The starting design was a 121-residue nanobody directed against a DUF192 domain-containing protein from the Bacteria candidate phyla.

Target sequence: MATALAFWGHTFIPATPAVDIGRVHIPVEIARDDASLQKGLSGRVSLDPEKGMLFVFPKPDIYPFWMPDMYFPIDIIWINSGYVVDITADVPNDFDPHNPKFYAPKTPVQYVLEVNAGFARTQNINIGDKAVLRI

Starting nanobody: QVQLVESGGGLVQAGDSLRLSCAASGLTVSTYNMGWFRQAPGREREFVASINPVDITKYGTDSVKGRFAISRDNAKNTMYLQMNSLKPEDTAVYYCAAGTPFSGVDDYKYWGQGTQVTVSS

The predicted pose of the binder on its target:
């Protein structure tokens, strides 16, 4: 009588994407294609206090960000060449489609990290901090 | 539903100035990457200038950068290209175009029909 055989192969748990800024480990969702870059965090009720969204662009540029359909305020952490190059803190979720407000870095960036408002202050994240992308 | 309509082209002499207009409907010029392109007969379409929602401008060549200026009027929902010190080499059909600011590439989705600029010696 044939017996069912159970095999245990190596199970590889894929590494969760993250950004390490100094000693702070931030698990992220990745926005990389046109649809996810455009949508971002829009429509979400909340973001886990310890997590973020990392926007990955094909080249450094001055990318304008805005807040349509956002339900919570955020910090925007602008990253280029392995460093935090700018921070836009406490961006309110008060978007007015008749008078849209845009937020942009002072210098070109290739990566943008969105986290809950106050996160950069609470975690002592500053311009010039090393940012290591685990993606 | 999106429509971009160029105007202001014509025949001018070398050294003259000309201002092109791009009137937009179905989109808001203040929230798109807006651009100008041109195409001369027998040549590939080339990038001339662009402006993004935070007023960062780019120009295709150093010659264009020193002579042309892109701008917009959000109240009129209209983009402009001021062309100064025109040369016969600027003769082309000029197109306005619009793309989303988040693509990260020059991915222009919407195009106008073009306006002819002819610069005589």
């Amino acid at each position: 009588m044939a017996t069912a055989l159970a095999f245990w192969g190596h199970t590889f748990i894929p590494a969760t994407p993250a950004v390490d800024i100094g000693r702070v480990h931030i698990p992220v969702e990745i926005a990389r294609d046109d649809a996810s870059l455009q949508k971002g965090l829009s429509g979400r009720v909340s973001l886990d206090p310890e997590k973020g969204m990392l926007f990955v662009f094909p080249k450094p540029d001055i990318y304008p960000f805005w807040m349509p359909d956002m339900y919570f305020p955020i910090d925007i952490i602008w990253i280029n060449s392995g460093y935090v190059v700018d921070i836009t803190a406490d961006v309110p979720n008060d978007f007015d489609p008749h008078n849209p407000k845009f937020y942009a870095p002072k210098t070109p960036v290739q990566y943008v990290l969105e986290v809950n408002a106050g996160f950069a202050r609470t975690q002592n994240i500053n311009i010039g901090d090393k940012a290591v992308l685990r993606i | 539903q999106v429509q971009l309509v160029e105007s202001g082209g014509g025949l001018v002499q070398a050294g003259d100035s000309l201002r092109l207009s791009c009137a937009a409907s179905g989109l808001t010029v203040s929230t798109y990457n807006m651009g100008w392109f041109r195409q001369a007969p027998g040549r590939e379409r080339e990038f001339v200038a662009s402006i993004n929602p935070v007023d960062i401008t780019k120009y295709g060549t150093d010659s264009v950068k020193g002579r042309f200026a892109i701008s917009r009027d959000n109240a009129k929902n209209t983009m402009y290209l001021q062309m100064n010190s025109l040369k016969p080499e600027d003769t082309a059909v000029y197109y306005c175009a619009a793309g989303t600011p988040f693509s990260g590439v020059d991915d222009y989705k919407y195009w106008g029909q073009g306006t002819q600029v002819t610069v005589s010696s």

Residues are numbered sequentially along each chain, not by an antibody scheme. All structures and binding outcomes were computational estimates, and none was measured.

The nanobody sat against the target's loop running from Asp61 to Trp66. From CDR1, Thr31 touched the target's Trp66 and Phe102. From CDR2, Asn52, Pro53, Val54, Ile56 and Lys58 lined the loop and the neighbouring surface. From CDR3, Pro101 rested on the target's Pro64, while the binder's own Phe102 reached the target's Phe65 and helical residues Leu37 and Gln38. Each mutant was built on, and compared with, the best design up to that point, called the reference.

## Lys58→Glu

The binder's Lys58 formed a salt bridge with the target's Asp61, although it also lay near the target's Lys59. Predicted binding after Lys58→Glu was far worse than that of the reference. The mutant could not be placed reliably. Reversing the charge probably turned attraction to Asp61 into repulsion, outweighing any benefit near Lys59.

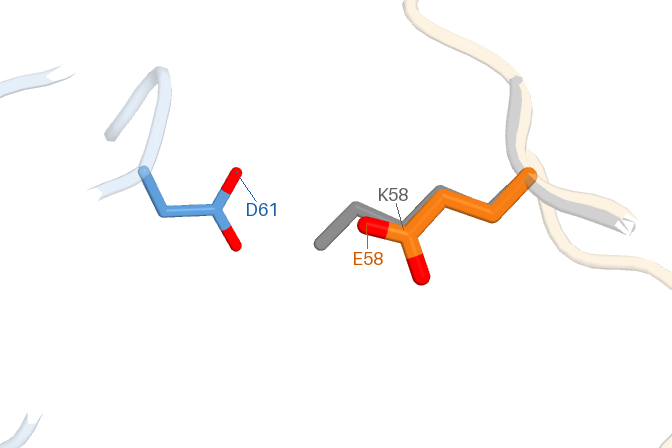
Lys58→Glu laid onto the reference pose beside the target's Asp61, with the old side chain gray, the new one orange and target residues blue. Throughout, dashed lines are the polar contacts of just the one model drawn; the text counts only contacts that most of the models share.

## Ser30→Asn

Ser30 in CDR1 only grazed the target's Phe102. In the Ser30→Asn mutant, the modelled interaction was preserved. Asn30 brushed the target's Pro100 and Phe102, and the binder's Thr31 gained contact with Pro100. These peripheral additions apparently mattered little, and serine was kept.

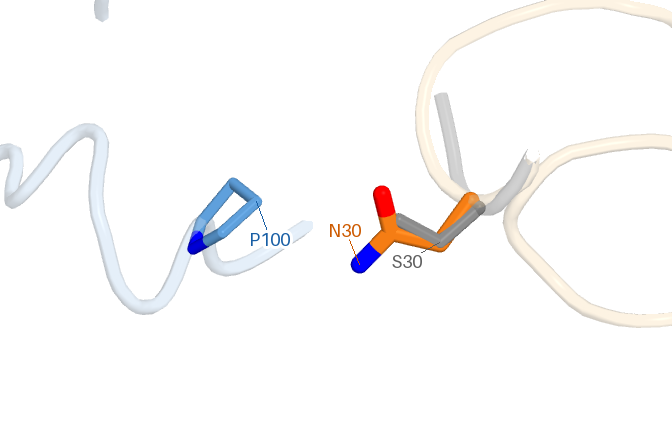
Ser30→Asn with the target's Pro100.

## Thr31→Ser

The binder's Thr31 lay against the target's Trp66 and Phe102. Thr31→Ser was expected to leave the nanobody binding much less tightly. No dependable pose emerged. Serine retains the hydroxyl but lacks the methyl group, suggesting that this small nonpolar surface mattered against the aromatic rings.

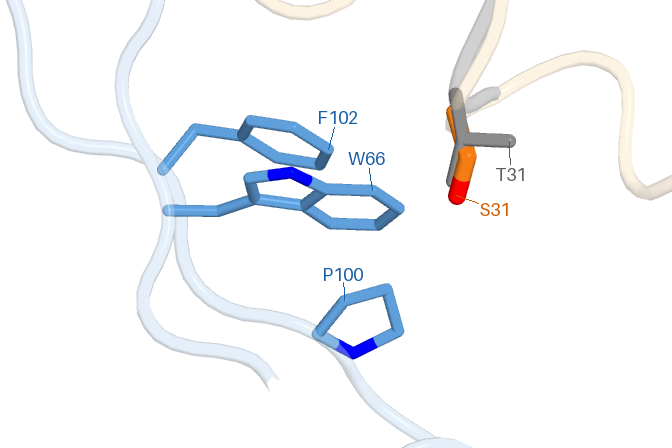
Thr31→Ser with the target's Trp66, Pro100 and Phe102.

## Val29→Leu/Ile56→Thr/Pro101→Arg

In the binder, Val29 had no steady target contact, Ile56 touched the target's Ile62, and Pro101 touched its Pro64. Tighter binding was computed for the triple mutant, which became the reference.

Leu29 made no steady contact either, and Thr56 stayed on Ile62. Arg101 hydrogen-bonded to the target's Gln38 and Pro64 backbone while lying against its Pro64, Trp66 and Phe102. The binder's Asn52 also gained contact with Pro64. Arginine's nonpolar stem and hydrogen-bonding tip plausibly suited this mixed surface, but this mutant alone could not apportion the credit.

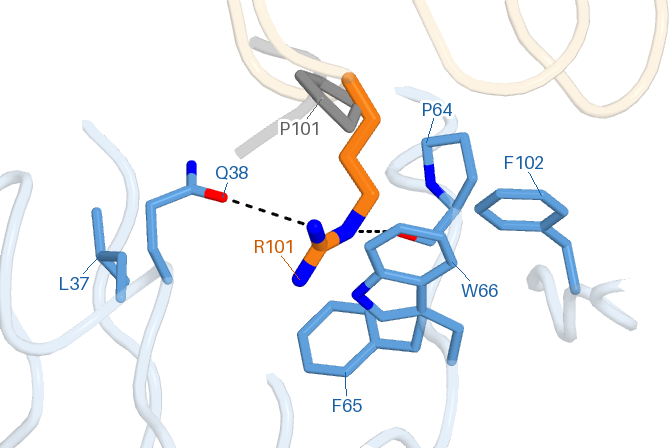
Pro101→Arg with the target's Gln38, Pro64, Trp66 and Phe102.

## Phe102→His

In the new reference, the binder's Phe102 nestled among the target's Leu37, Phe57, Tyr63 and Phe65. After Phe102→His, predicted binding was far poorer. His102 kept most of these neighbours but exchanged Tyr63 for Gln38, and the binder's Arg101 lost its bond to the Pro64 backbone. A smaller, more polar ring probably suited this hydrophobic site badly.

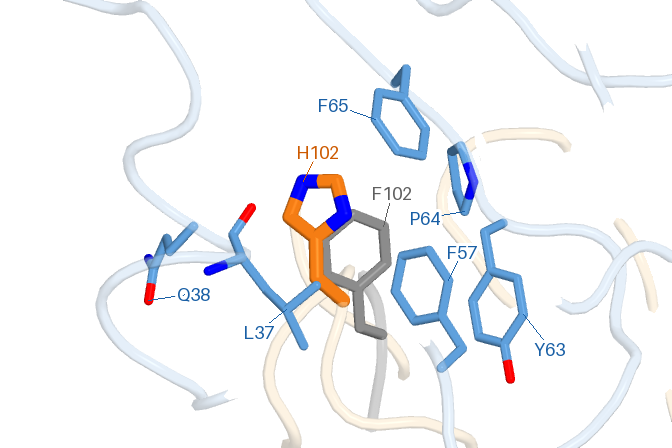
Phe102→His with the target's Leu37, Gln38, Phe57, Tyr63 and Phe65.

## Phe102→Asn

This substitution removed the ring that met the target's Leu37, Phe57, Tyr63 and Phe65. The modelled interaction was greatly weakened. Asn102 touched Leu37 and hydrogen-bonded to its backbone, but the aromatic contacts vanished, as did the bond from the binder's Arg101 to Pro64. A new hydrogen bond apparently could not repay the lost packing.

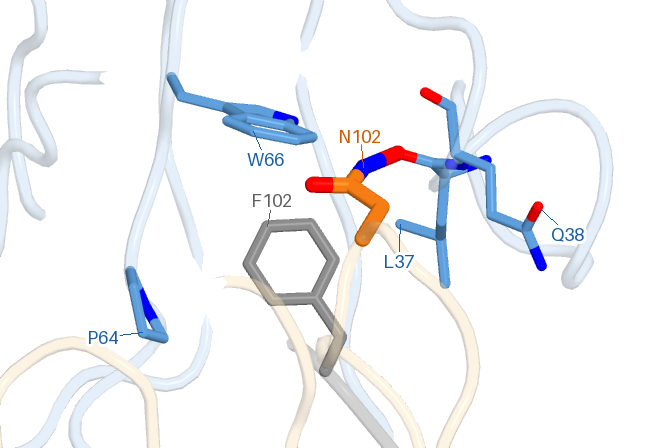
Phe102→Asn, with the reference binder laid onto the new pose, near the target's Leu37, Gln38, Pro64 and Trp66.

## Arg101→Ser

The binder's Arg101 bonded to the target's Gln38 and Pro64 backbone and lay along its Pro64, Trp66 and Phe102. By prediction, Arg101→Ser left the nanobody binding far less tightly. Ser101 made no steady target contact, presumably being too short to reach arginine's partners.

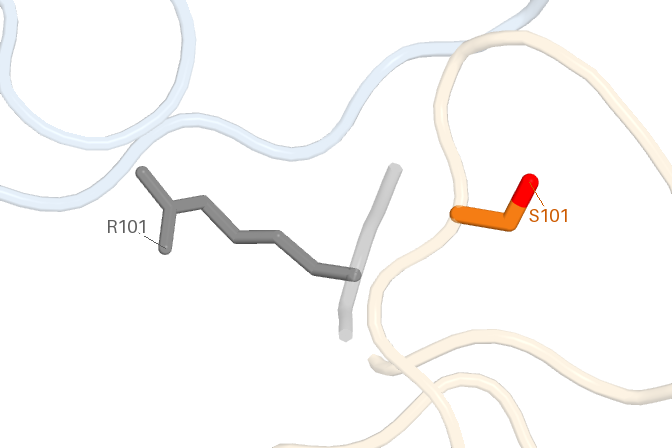
Arg101→Ser, with the reference binder laid onto the new pose and no target residue near enough to draw.

## Arg101→Lys

Lysine kept the positive charge and much of the length with which the binder's Arg101 reached the target's Gln38, Pro64, Trp66 and Phe102. Much weaker binding was computed. Lys101 retained only the Trp66 contact. Charge alone thus seemed insufficient, since lysine lacks the flat guanidinium group that can donate hydrogen bonds in several directions.

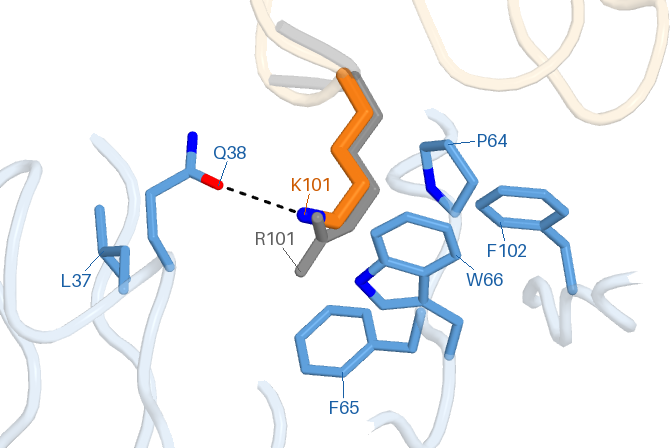
Arg101→Lys with the target's Gln38, Pro64, Trp66 and Phe102.

## Ser30→Asp/Val54→Tyr/Arg101→Lys

The binder's Ser30 skimmed the target's Phe102, Val54 touched its Pro64, Phe102 and Ala104, and Arg101 bridged its Gln38 and Pro64. Predicted binding fell far below that of the reference, and the model gave no trustworthy pose. Lys101 had been damaging by itself and could explain the loss, leaving the effects of Asp30 and Tyr54 unresolved.

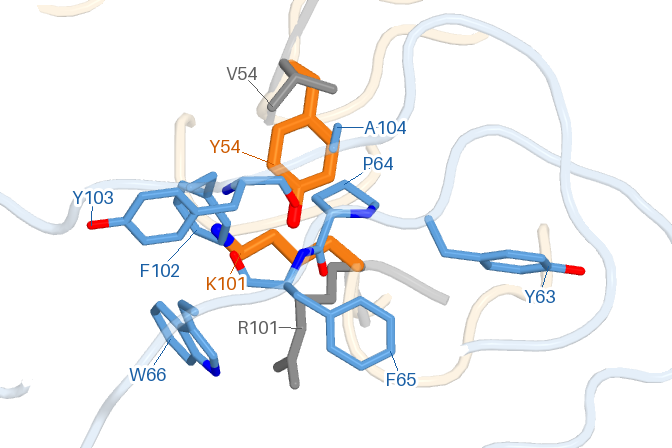
Arg101→Lys and Val54→Tyr laid onto the reference pose, with the target's Pro64, Trp66, Phe102 and Ala104.

## Pro53→Met/Arg101→Trp/Phe102→Leu

The binder's Pro53 rested on the target's Pro64 and Phe102, Arg101 bonded to Gln38 and Pro64, and the binder's Phe102 occupied the hydrophobic site around Phe57. In this mutant, the predicted interaction was weakened. Met53 kept proline's partners. Trp101 moved onto the target's Leu37, Phe57 and Tyr63, while Leu102 touched only Phe57. Tryptophan may have partly replaced the missing phenyl ring, but arginine's hydrogen bonds were gone, and no single substitution could be blamed.

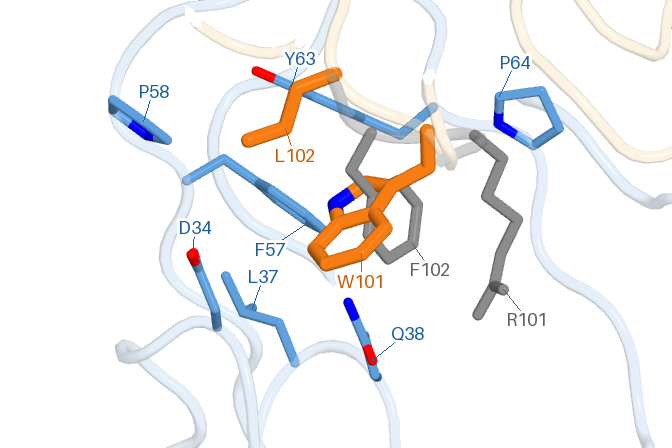
Arg101→Trp and Phe102→Leu with the target's Leu37, Phe57, Tyr63 and Pro64.

## Arg101→Ile

The binder's Arg101 combined hydrogen bonds with packing against the target's Pro64, Trp66 and Phe102. Arg101→Ile was expected to loosen binding. Ile101 kept all of that packing but lost the bonds to Gln38 and the Pro64 backbone. The setback was smaller than with serine or lysine, suggesting that packing and hydrogen bonding each contributed.

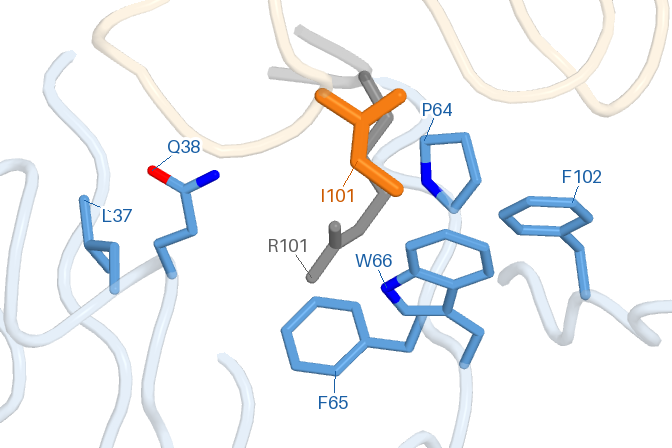
Arg101→Ile with the target's Gln38, Pro64, Trp66 and Phe102.

## Asn52→Val

Asn52 in CDR2 hydrogen-bonded to the backbone of the target's Ile62 and touched Pro64. Far weaker binding was computed for Asn52→Val, and its position on the target was uncertain. Valine's side chain cannot form hydrogen bonds, so an anchor to the target loop was probably lost.

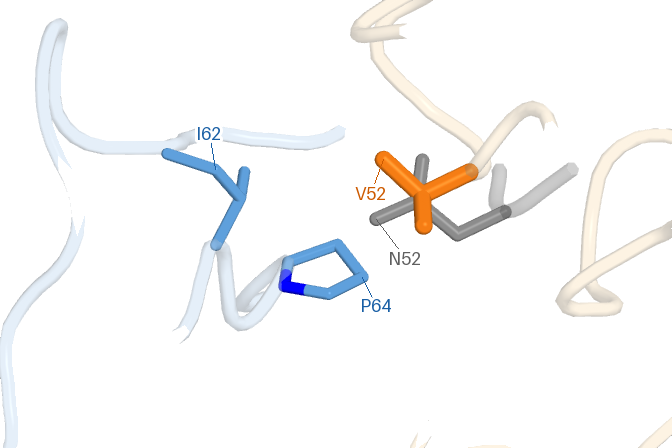
Asn52→Val with the target's Ile62 and Pro64.

## Leu29→Val

Leu29 in CDR1 made no steady target contact, and this substitution restored the starting residue. Predicted binding was better than that of the reference, and the mutant took its place. Val29 had no steady contact either, so the interface did not explain the gain. The earlier triple mutant's advantage therefore probably came from Thr56, Arg101 or both.

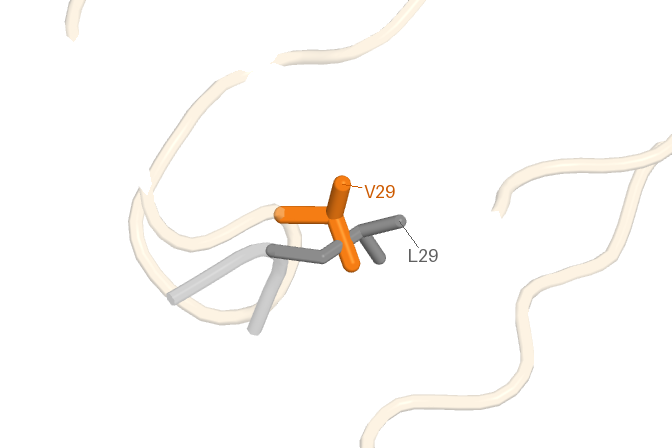
Leu29→Val, with no target residue near enough to draw.

## Asn33→Tyr/Thr100→Phe/Arg101→Pro

The binder's Asn33 had no steady target contact, while Thr100 and Arg101 both hydrogen-bonded to the target's Gln38, with Arg101 also gripping Pro64. The modelled interaction was sharply weakened. Tyr33 reached Pro64 and Phe100 leaned on Gln38, but Pro101 merely grazed the target's Tyr63. The lost hydrogen bonds were a likely cause, although the substitutions were not separated.

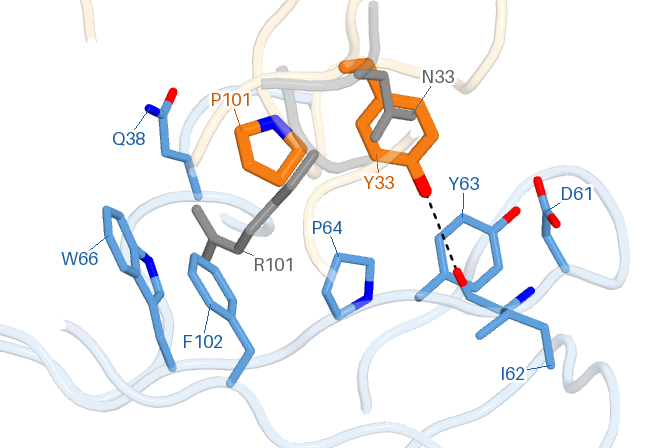
Arg101→Pro and Asn33→Tyr with the target's Gln38, Tyr63, Pro64 and Trp66.

## Ser30→Asn/Thr56→Val/Phe102→Trp

The binder's Ser30 brushed the target's Phe102, Thr56 met Ile62, and the binder's Phe102 sat among Leu37, Phe57, Tyr63 and Phe65. Together, the substitutions were predicted to leave binding much less tight. Each new residue kept its predecessor's partners, so the contacts gave no explanation. Since Asn30 alone had been neutral earlier, suspicion fell on tryptophan's bulk or the missing hydroxyl at position 56.

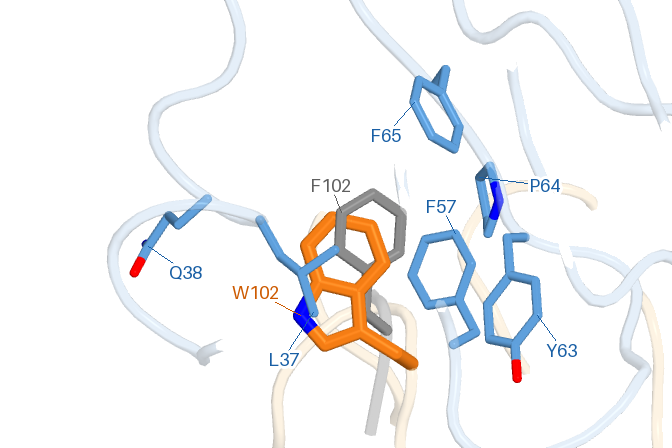
Phe102→Trp with the target's Leu37, Phe57, Tyr63 and Phe65.

## Thr100→Asp

Thr100 in CDR3 hydrogen-bonded to Gln38 on the target's helix. Tighter binding was computed for Thr100→Asp, which became the reference. Asp100 kept the bond while bringing a negative charge near the target's Asp34. A carboxylate may have accepted the glutamine's hydrogen bond well enough to outweigh that repulsion.

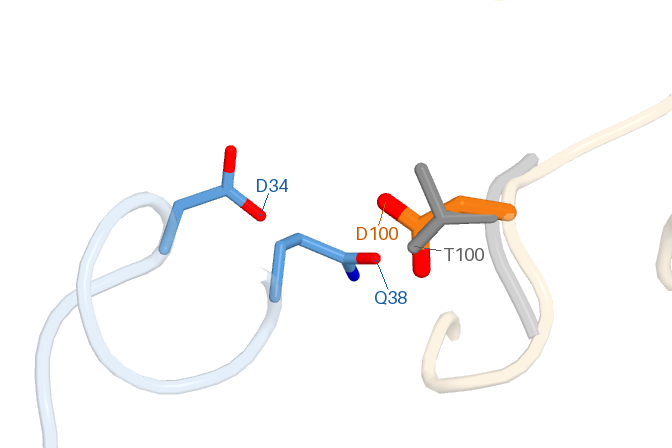
Thr100→Asp with the target's Asp34 and Gln38.

## Ser30→Asn

In this reference, the binder's Ser30 still only skimmed the target's Phe102. Predicted binding after Ser30→Asn was on par with that of the reference. Asn30 again lightly touched the target's Pro100 and Phe102, apparently to little effect, and serine was retained.

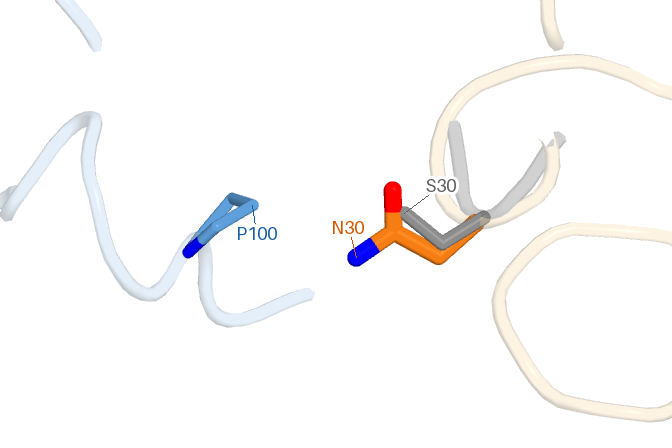
Ser30→Asn with the target's Pro100.

The best design overall carried Ile56→Thr/Thr100→Asp/Pro101→Arg. Its interface was modelled with confidence, and its predicted binding was far better than that of the starting nanobody.

Final nanobody: QVQLVESGGGLVQAGDSLRLSCAASGLTVSTYNMGWFRQAPGREREFVASINPVDTTKYGTDSVKGRFAISRDNAKNTMYLQMNSLKPEDTAVYYCAAGDRFSGVDDYKYWGQGTQVTVSS

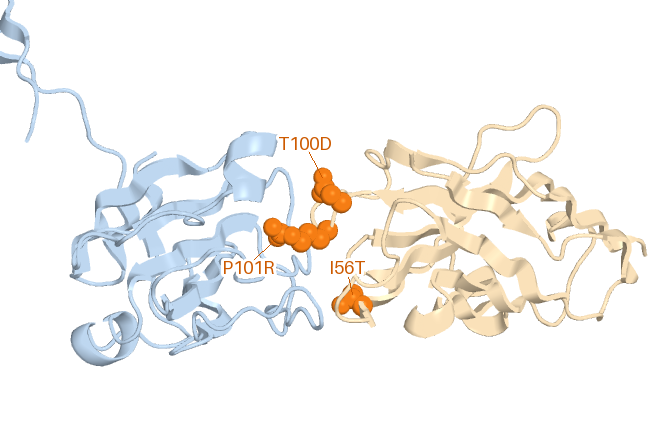
The final complex, with the target pale blue, the binder pale orange and side chains that differ from the start as orange spheres.

The predictions favored a binder that combined hydrophobic packing with hydrogen bonds to the backbone of the target's loop. In CDR3, they favored phenylalanine at 102 against the target's Leu37, Phe57, Tyr63 and Phe65, and arginine at 101 along its Pro64 and Trp66. In the final model, arginine kept its Pro64 backbone bond, while the bond to Gln38 came from aspartate at 100.

In CDR2, they favored asparagine at 52 for the target's Ile62 backbone and lysine at 58 for its Asp61. Pro53, Val54 and Thr56 supplied compact packing, though none was varied alone. In CDR1, threonine at 31 was preferred against the target's Trp66 and Phe102, valine outperformed leucine at 29, and position 30 accepted serine or asparagine.

The changes to avoid, by these predictions, were charge reversal at binder position 58, loss of the methyl at 31 or the amide at 52, and polar replacements at 102. No substitute tried for Arg101 matched it, not even lysine.